The target is an EthD family reductase from Bacillaceae.

Target sequence: MNMATITFCYKTDVPFNEEYYRDKHLAWCNEVLKPLGMQRYEVKKFYQALDGSKPPYQVTTTLYFESSEALQAVLASEASQEGLKDVVNFYEGFPDMFVGEVVYQ

Starting nanobody, numbered sequentially along the chain: QVQLQESGGGLVQAGGSLRLSCVASGRTISDDPNVWFRQAPGKERKFVAAIVDDVTKSAESVKGRFTISRDNAKNTVHLQMNSLKPEDTAVYYCHSVSLKVLAEYWGKGTQVTVSS

Backbone model:
């Protein structure tokens, strides 16, 4: 069974409150989403594209779920709606969001 | 199907005011975050203001001048723009996102032009 994922991509040059994100948003997500089937999450920061330009995203966060069914149940839940509402507290806009699965590791 | 329709743009002198409206159809706006973005010619879209339930936030460049509000009975989001500057000239877009249906929605935009 492949793990299901959702990746949130936050664009470069958009104000991003990292302290709130780390201490409030991610703490809440971890506490609420693990009981609902989130196995782990991973946050990456990007500083530079290889051509020396700014990368298109400054931060990405991927949430890993044990199955597609677990991910879909979470996305339909009030927990996910509350998480989306909290974005206004750390980011000016909404991230690009991609649903996927882990096919190779 | 969900549609967002902006209105209220136009030509105005610097120091003047405009009120933008975004009417939603096909869903109720009160449970979703609602956002205004703007895009000046040759520039990327930039955040203007957001309303989530009863919490509002504005970009620093418009703080104190622009006020976002929502009329749930009319399924409409408003942007009151006061003390307009030539730098506010842009196409203004209404935006909303729903994770439940994995969708985001954009209006077609309304032009605001501020003359000096």
């Amino acid at each position: 069974m492949n793990m299901a994922t959702i990746t949130f991509c936050y664009k470069t040059d958009v104000p991003f409150n990292e302290e709130y994100y780390r201490d409030k948003h991610l703490a809440w997500c971890n506490e609420v989403l693990k009981p609902l089937g989130m196995q782990r999450y991973e946050v990456k920061k990007f500083y530079q594209a290889l051509d020396g330009s700014k990368p298109p995203y400054q931060v990405t966060t991927t949430l890993y779920f044990e199955s597609s069914e677990a991910l879909q149940a979470v996305l339909a839940s009030e927990a996910s709606q509350e998480g989306l509402k909290d974005v206004v507290n750390f980011y000016e806009g909404f991230p690009d969001m991609f649903v996927g699965e882990v096919v190779y590791q | 199907q969900v549609q967002l329709q902006e209105s209220g743009g136009g030509l105005v002198q610097a120091g003047g005011s405009l009120r933008l409206s975004c009417v939603a159809s096909g869903r109720t706006i009160s449970d979703d975050p609602n956002v205004w973005f703007r895009q000046a010619p040759g520039k990327e879209r930039k955040f203007v203001a957001a309303i989530v339930d009863d919490v509002t936030k504005s970009a620093e460049s418009v703080k104190g001048r622009f006020t976002i509000s929502r009329d749930n009975a009319k399924n409409t989001v408003h942007l009151q723009m006061n003390s307009l500057k030539p730098e506010d000239t842009a196409v203004y877009y209404c935006h909303s996102v729903s994770l439940k249906v994995l969708a985001e929605y954009w209006g077609k935009g309304t032009q605001v032009t501020v003359s000096s």

All structures and outcomes described here are model predictions, and none has been measured in the laboratory.

## Trial 1: Positions 32, 99 and 100

The binder changes D to V at position 32 in CDR1, and L to A at position 99 and K to S at position 100 in CDR3. D32 hydrogen-bonds to target Q81, L99 rests against S80, L84 and M97, and K100 touches A76.

The variant is predicted to bind more weakly. S100 gains a backbone hydrogen bond with target L75, but A99 no longer reaches M97, and binder residues 31 and 32 both release Q81. These losses probably outweigh the gain, so the starting design remains the parent sequence.

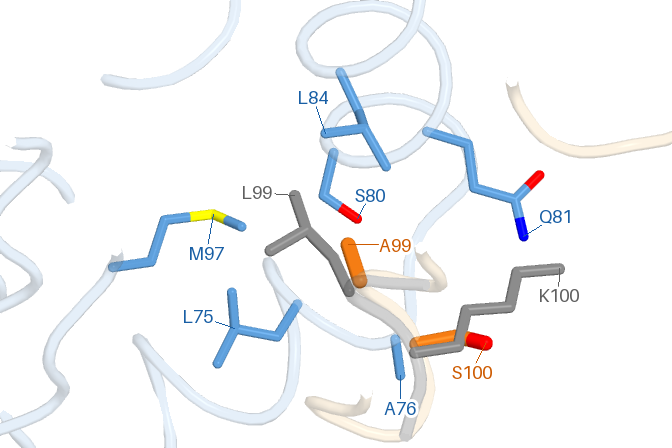
L to A at position 99 and K to S at position 100, old side chains gray and new ones orange, with target L75, A76, L84 and M97 in blue. Here and below, any dashes link polar atoms that lie close in one sampled model; only those that persist from model to model count as bonds in the text.

## Trial 2: Position 58

S to Y at position 58 replaces a CDR2 residue with no steady target contact.

Computed binding goes up, and the variant becomes the parent sequence. Y58 only grazes target E92, while binder K57 loses its hydrogen bond to the backbone of target V88. The contacts do not explain the gain.

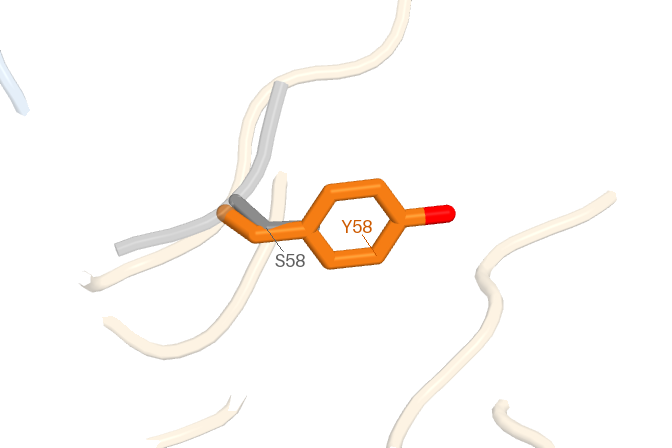
S to Y at position 58, with no target residue near enough to be drawn.

## Trial 3: Position 102

L to V at position 102 shortens a CDR3 side chain lying against target L75 and V99.

The substitution is expected to hurt and is dropped. Binder F47 gains contact with target G93, but V102 merely brushes Q72, L75 and V99. Valine seems too short for this largely nonpolar patch.

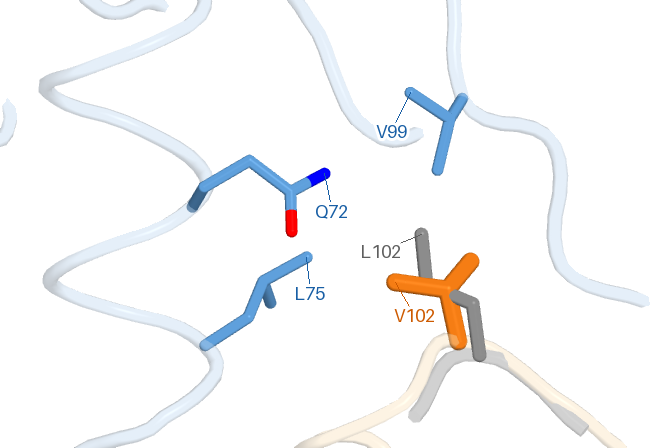
L to V at position 102, with target Q72, L75 and V99.

## Trial 4: Positions 32, 33 and 97

The substitutions are D to S at position 32, P to L at position 33 and V to W at position 97. D32 bonds to target Q81; P33 in CDR1 touches L84, K85 and F94; V97 in CDR3 touches L84 and F94.

This is a far poorer predicted binder, and it is discarded. No reliable binding arrangement emerges. Two larger side chains may crowd target F94, but no substitution can be blamed individually.

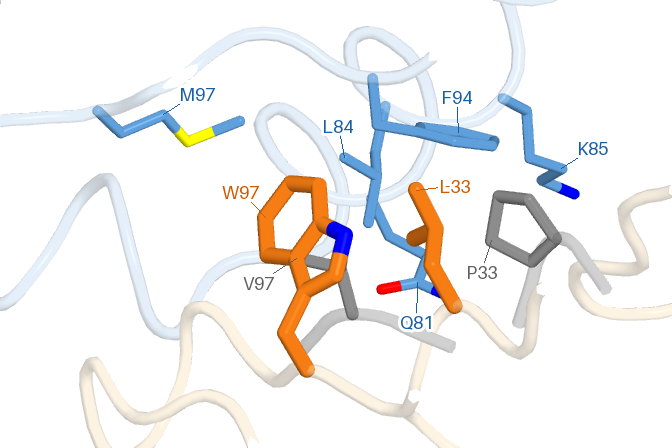
V to W at position 97 and P to L at position 33, with target L84, K85 and F94.

## Trial 5: Position 57

K to Q at position 57 removes a charge from a CDR2 residue resting on target V88.

The variant is predicted to bind much more tightly and becomes the parent sequence. Q57 keeps the V88 contact and hydrogen-bonds to the backbone of target Y91, in a loop. The binder also shifts: its V52 reaches target L84 and its D53 reaches Q81, while its P33 leaves L84 and K85. A neutral amide, able to donate and accept hydrogen bonds, probably suits the loop backbone, though the repositioning may also contribute.

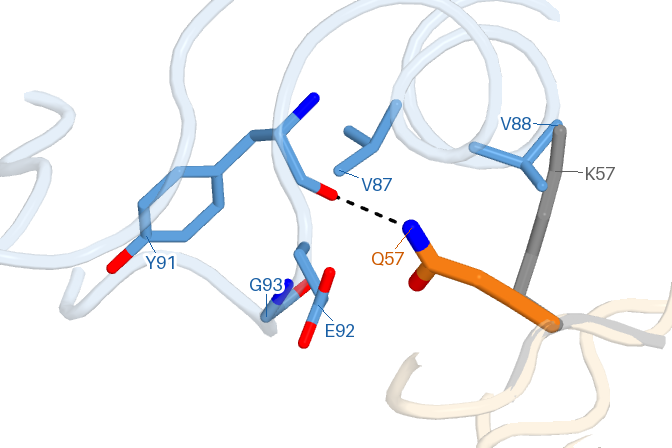
K to Q at position 57, the old binder overlaid on the new pose, with target V88, Y91 and G93.

## Trial 6: Positions 55, 100 and 102

This trial combines V to E at position 55, K to T at position 100 and L to S at position 102. V55 in CDR2 touches target K85 and V88, K100 touches A76, and L102 now lies against Q72 and V99.

Computed binding falls sharply, and the parent sequence stands. T100 holds A76, but E55 retains only K85, and S102 trades its packing for a hydrogen bond to Q72. Binder V52, D53 and V97 also lose contacts. Replacing two nonpolar side chains with polar ones is a plausible cause.

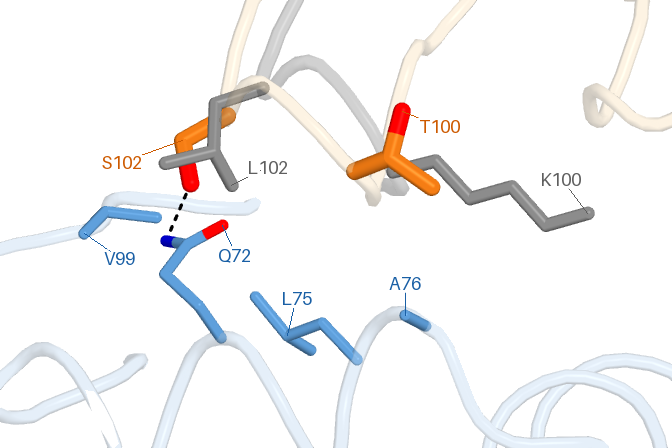
L to S at position 102 and K to T at position 100, with target Q72, A76 and V99.

## Trial 7: Position 100

K to A at position 100 trims the long, charged side chain beside target A76.

The score is essentially unchanged, so K100 stays. A100 still touches A76, suggesting that the lysine's length and charge add little.

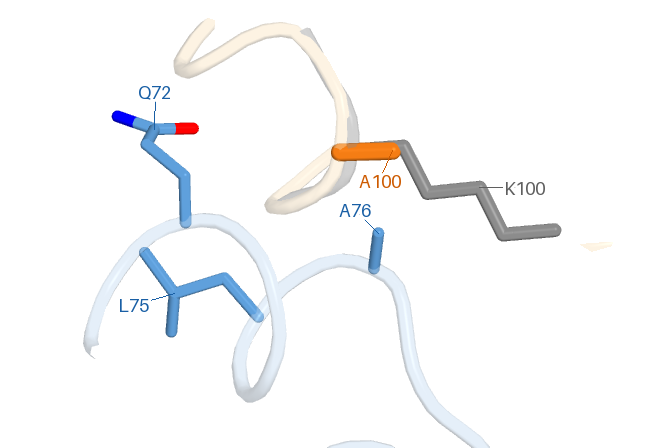
K to A at position 100, with target Q72, L75 and A76.

## Trial 8: Position 102

L to I at position 102 reshapes the side chain that meets target Q72 and V99.

Predicted binding stays about level, and the parent sequence is retained. I102 sits against target L75 and V99. Unlike the smaller valine, isoleucine preserves leucine's nonpolar volume, which may matter more than its branching.

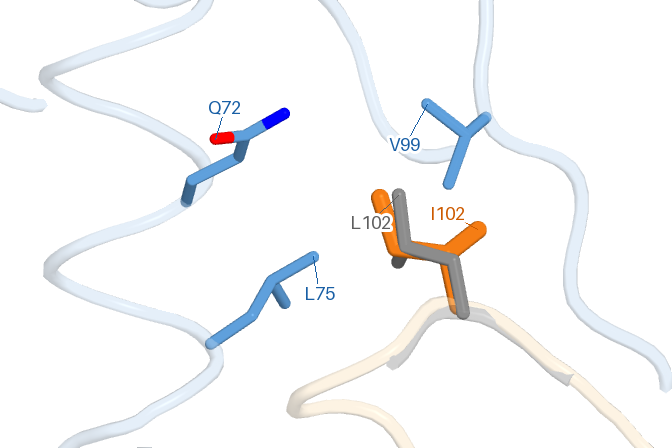
L to I at position 102, with target Q72, L75 and V99.

## Trial 9: Position 35

V to A at position 35 shrinks a CDR1 residue in contact with target F94.

The variant is far inferior by the score and is set aside. A35 scarcely reaches the ring. Binder A50 picks up F94, but V52, D53 and D54 lose contacts with the target helix, including the salt bridge from D54 to K85. Valine's two methyl groups probably help seat the ring and steady the surrounding interface.

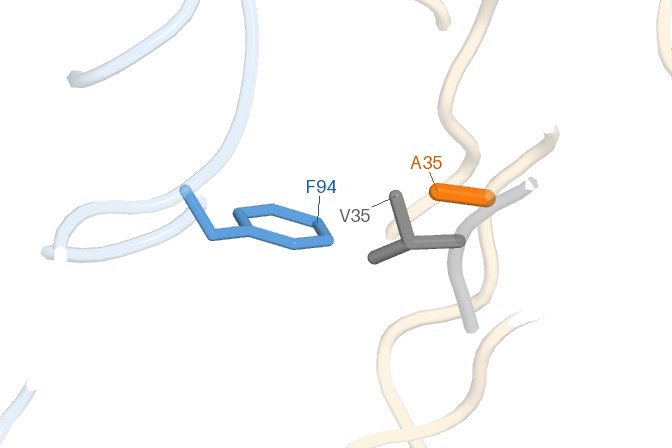
V to A at position 35, with target F94.

## Trial 10: Positions 35, 52 and 99

The binder takes V to I at position 35, V to M at position 52 and L to N at position 99. V35 meets target F94, V52 in CDR2 meets L84 and K85, and L99 lies between L75 and L84.

Together these are expected to hurt greatly, and none is kept. The binder cannot be placed with confidence. Polar asparagine between two leucines may be costly, as may the added bulk at the other positions.

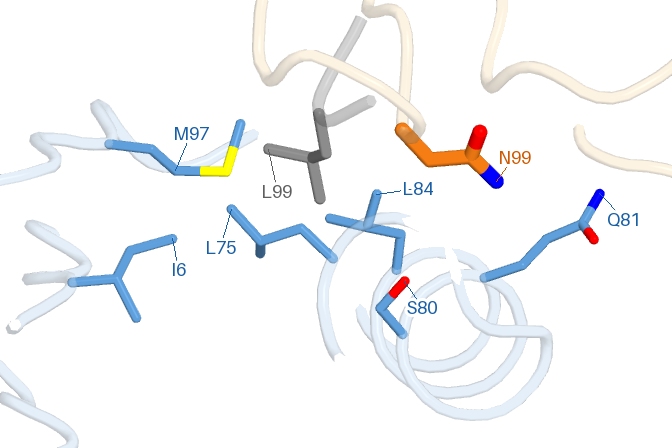
L to N at position 99, with target L75, L84 and M97.

## Trial 11: Position 57

Q to L at position 57 replaces the residue that touches target V88 and bonds to the backbone of Y91.

Computed binding goes down steeply, so Q57 stays. Leucine keeps the V88 contact, but its side chain cannot hydrogen-bond, and binder V97 loses target F94. With both lysine and leucine faring worse, glutamine's bond to the loop looks important.

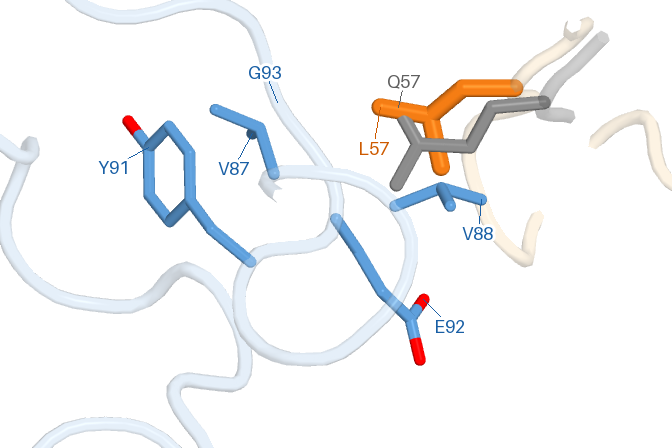
Q to L at position 57, with target V88, Y91 and G93.

## Trial 12: Position 55

V to W at position 55 enlarges a side chain touching target K85 and V88.

The result is a much poorer predicted binder, which is not retained. W55 touches the same residues, but binder V52 leaves target L84, D53 leaves Q81, and D54 loses its salt bridge with K85. The large ring may push CDR2 away from the helix.

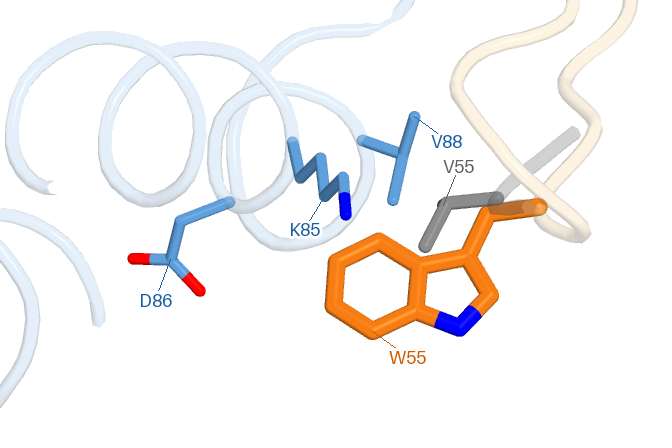
V to W at position 55, with target K85, D86 and V88.

## Trial 13: Positions 53, 99 and 102

Here the substitutions are D to G at position 53, L to G at position 99 and L to N at position 102. D53 in CDR2 touches target Q81 and forms a salt bridge with K85. L99 contacts L75 and L84, and L102 contacts Q72 and V99.

The variant is predicted to bind far more weakly, leaving the parent sequence in place. The modelled complex is too uncertain to assign contacts. Removing a charge pair and two leucines together probably leaves too little to anchor the binder.

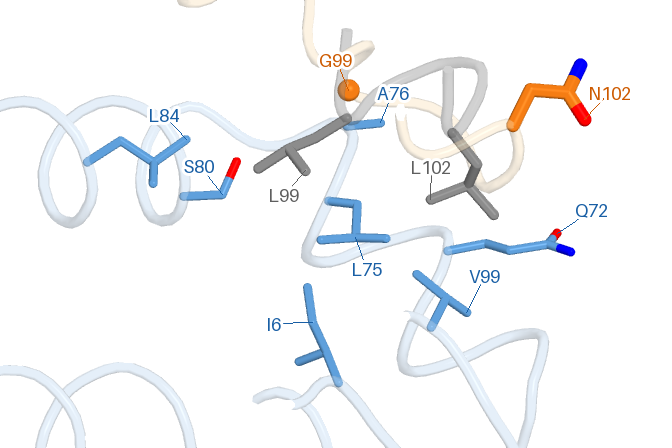
L to G at position 99 and L to N at position 102, with target L75, L84 and V99.

## Trial 14: Positions 31, 33 and 102

D to R at position 31 accompanies P to A at position 33 and L to I at position 102. D31 in CDR1 makes a backbone hydrogen bond to target Q81, P33 touches F94, and L102 touches Q72 and V99.

This variant is superior by the score and becomes the parent sequence. R31 keeps the backbone bond, lies along Q81 and forms a salt bridge with target E78. A33 holds F94, and I102 meets L75 and V99. Binder D53 gains a hydrogen bond to Q81, while V52 leaves L84. Because I102 alone made little difference, the CDR1 pair is the likelier source of the gain. The new charge pair could explain it, but R31 and A33 are not tested separately.

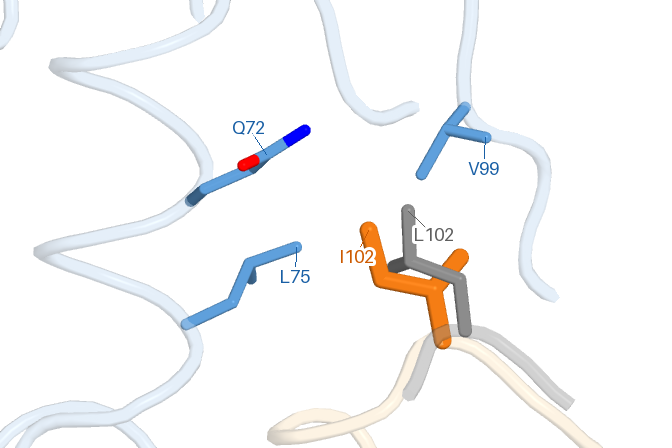
L to I at position 102, with target Q72, L75 and V99.

## Trial 15: Position 52

V to E at position 52 puts an acid in place of a valine touching target K85.

Computed binding goes down, and V52 is kept. E52 touches target L84 and K85 without forming a salt bridge. Binder D53 comes close to the like-charged target E82, R31 and D53 lose packing against Q81, and Q57 loses a hydrogen bond to the G93 backbone. Another acid beside D53 and D54 may unsettle CDR2.

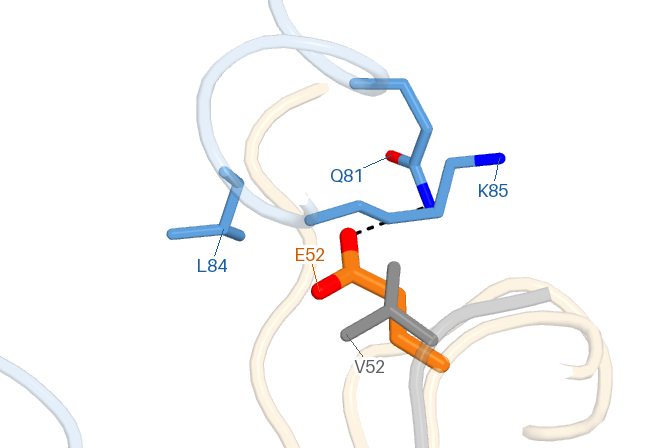
V to E at position 52, with target Q81, L84 and K85.

## Trial 16: Position 56

T to L at position 56 alters a CDR2 residue that only skims target V88.

The substitution is expected to make little difference and is not adopted. L56 is equally marginal, so its extra nonpolar surface apparently finds little to cover.

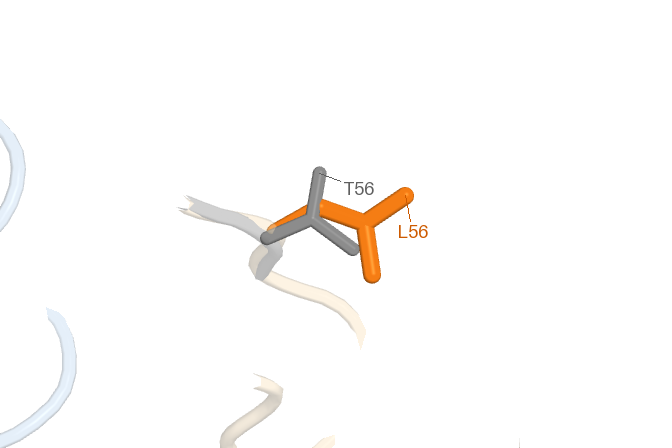
T to L at position 56, with no target residue within drawing distance.

## Trial 17: Positions 53, 55 and 99

The trial joins D to S at position 53, V to L at position 55 and L to Q at position 99. D53 hydrogen-bonds to target Q81 and pairs with K85, V55 touches K85, and L99 contacts L75 and L84.

The combination is far inferior by the score and is dropped. No trustworthy docked structure results. Giving up the salt bridge and placing an amide between leucines are both plausible causes.

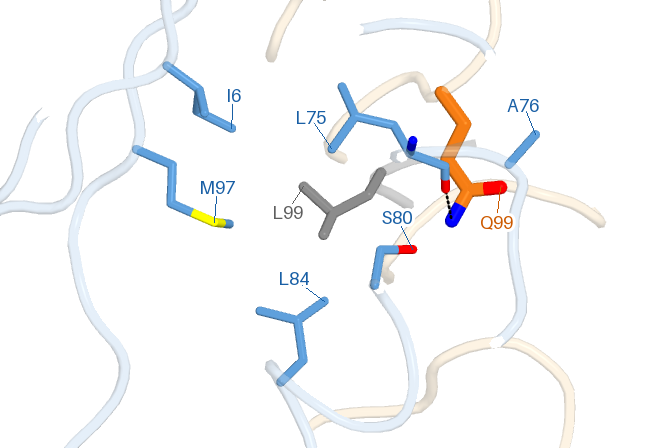
L to Q at position 99, with target L75, L84 and M97.

## Trial 18: Positions 54, 97 and 99

The substitutions are D to P at position 54, V to H at position 97 and L to F at position 99. D54 in CDR2 forms a salt bridge with target K85, V97 touches F94, and L99 touches L75 and L84.

The variant is predicted to bind much more weakly and is discarded. H97 adds contact with target M97, and F99 adds S80 and M97. However, P54 touches K85 without pairing with its charge, and binder R31 and D53 lose contacts with Q81. The wider CDR3 footprint apparently cannot offset these losses.

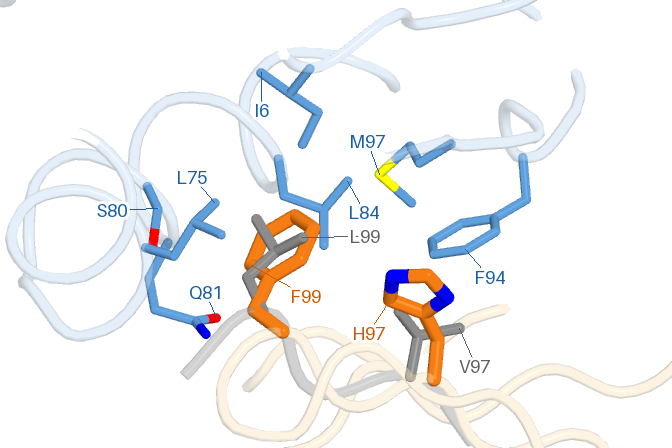
L to F at position 99 and V to H at position 97, with target L75, L84, F94 and M97.

## What the target wants

The best design comes from trial 14. It carries R31, A33, Q57, Y58 and I102, has a confidently modelled interface, and is predicted to bind far more tightly than the start.

Final sequence: QVQLQESGGGLVQAGGSLRLSCVASGRTISRDANVWFRQAPGKERKFVAAIVDDVTQYAESVKGRFTISRDNAKNTVHLQMNSLKPEDTAVYYCHSVSLKVIAEYWGKGTQVTVSS

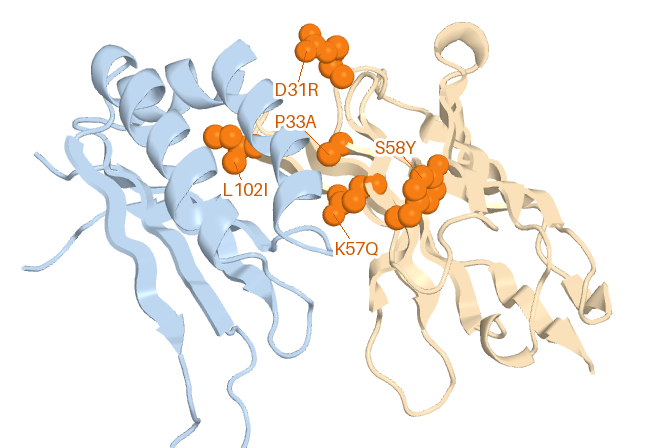
The final complex, with the target pale blue, the binder pale orange and the side chains that differ from the start as orange spheres.

At the target loop, the predictions favor glutamine at binder position 57, bonding to the backbone of Y91 and G93. Binder A33, V35, F47 and V97 surround target F94, with valine strongly preferred to alanine at 35. Tyrosine is favored over serine at 58 for unclear reasons.

Along the target helices, the predictions favor complementary charges: binder R31 against E78, and binder D53 and D54 against K85, flanked by compact valines at 52 and 55. Binder L99 covers target L75 and L84, and position 102 suits leucine or isoleucine beside target V99. The evidence for 31, 33, 53, 54, 97 and 99 comes only from combined substitutions. Position 56 tolerates leucine, and position 100 tolerates alanine.

The predictions argue against shrinking position 35 or 102, adding an acid at 52, placing a bulky ring at 55, or giving up the amide at 57. Additional contacts are of little use when they disturb the hold on target Q81 and K85.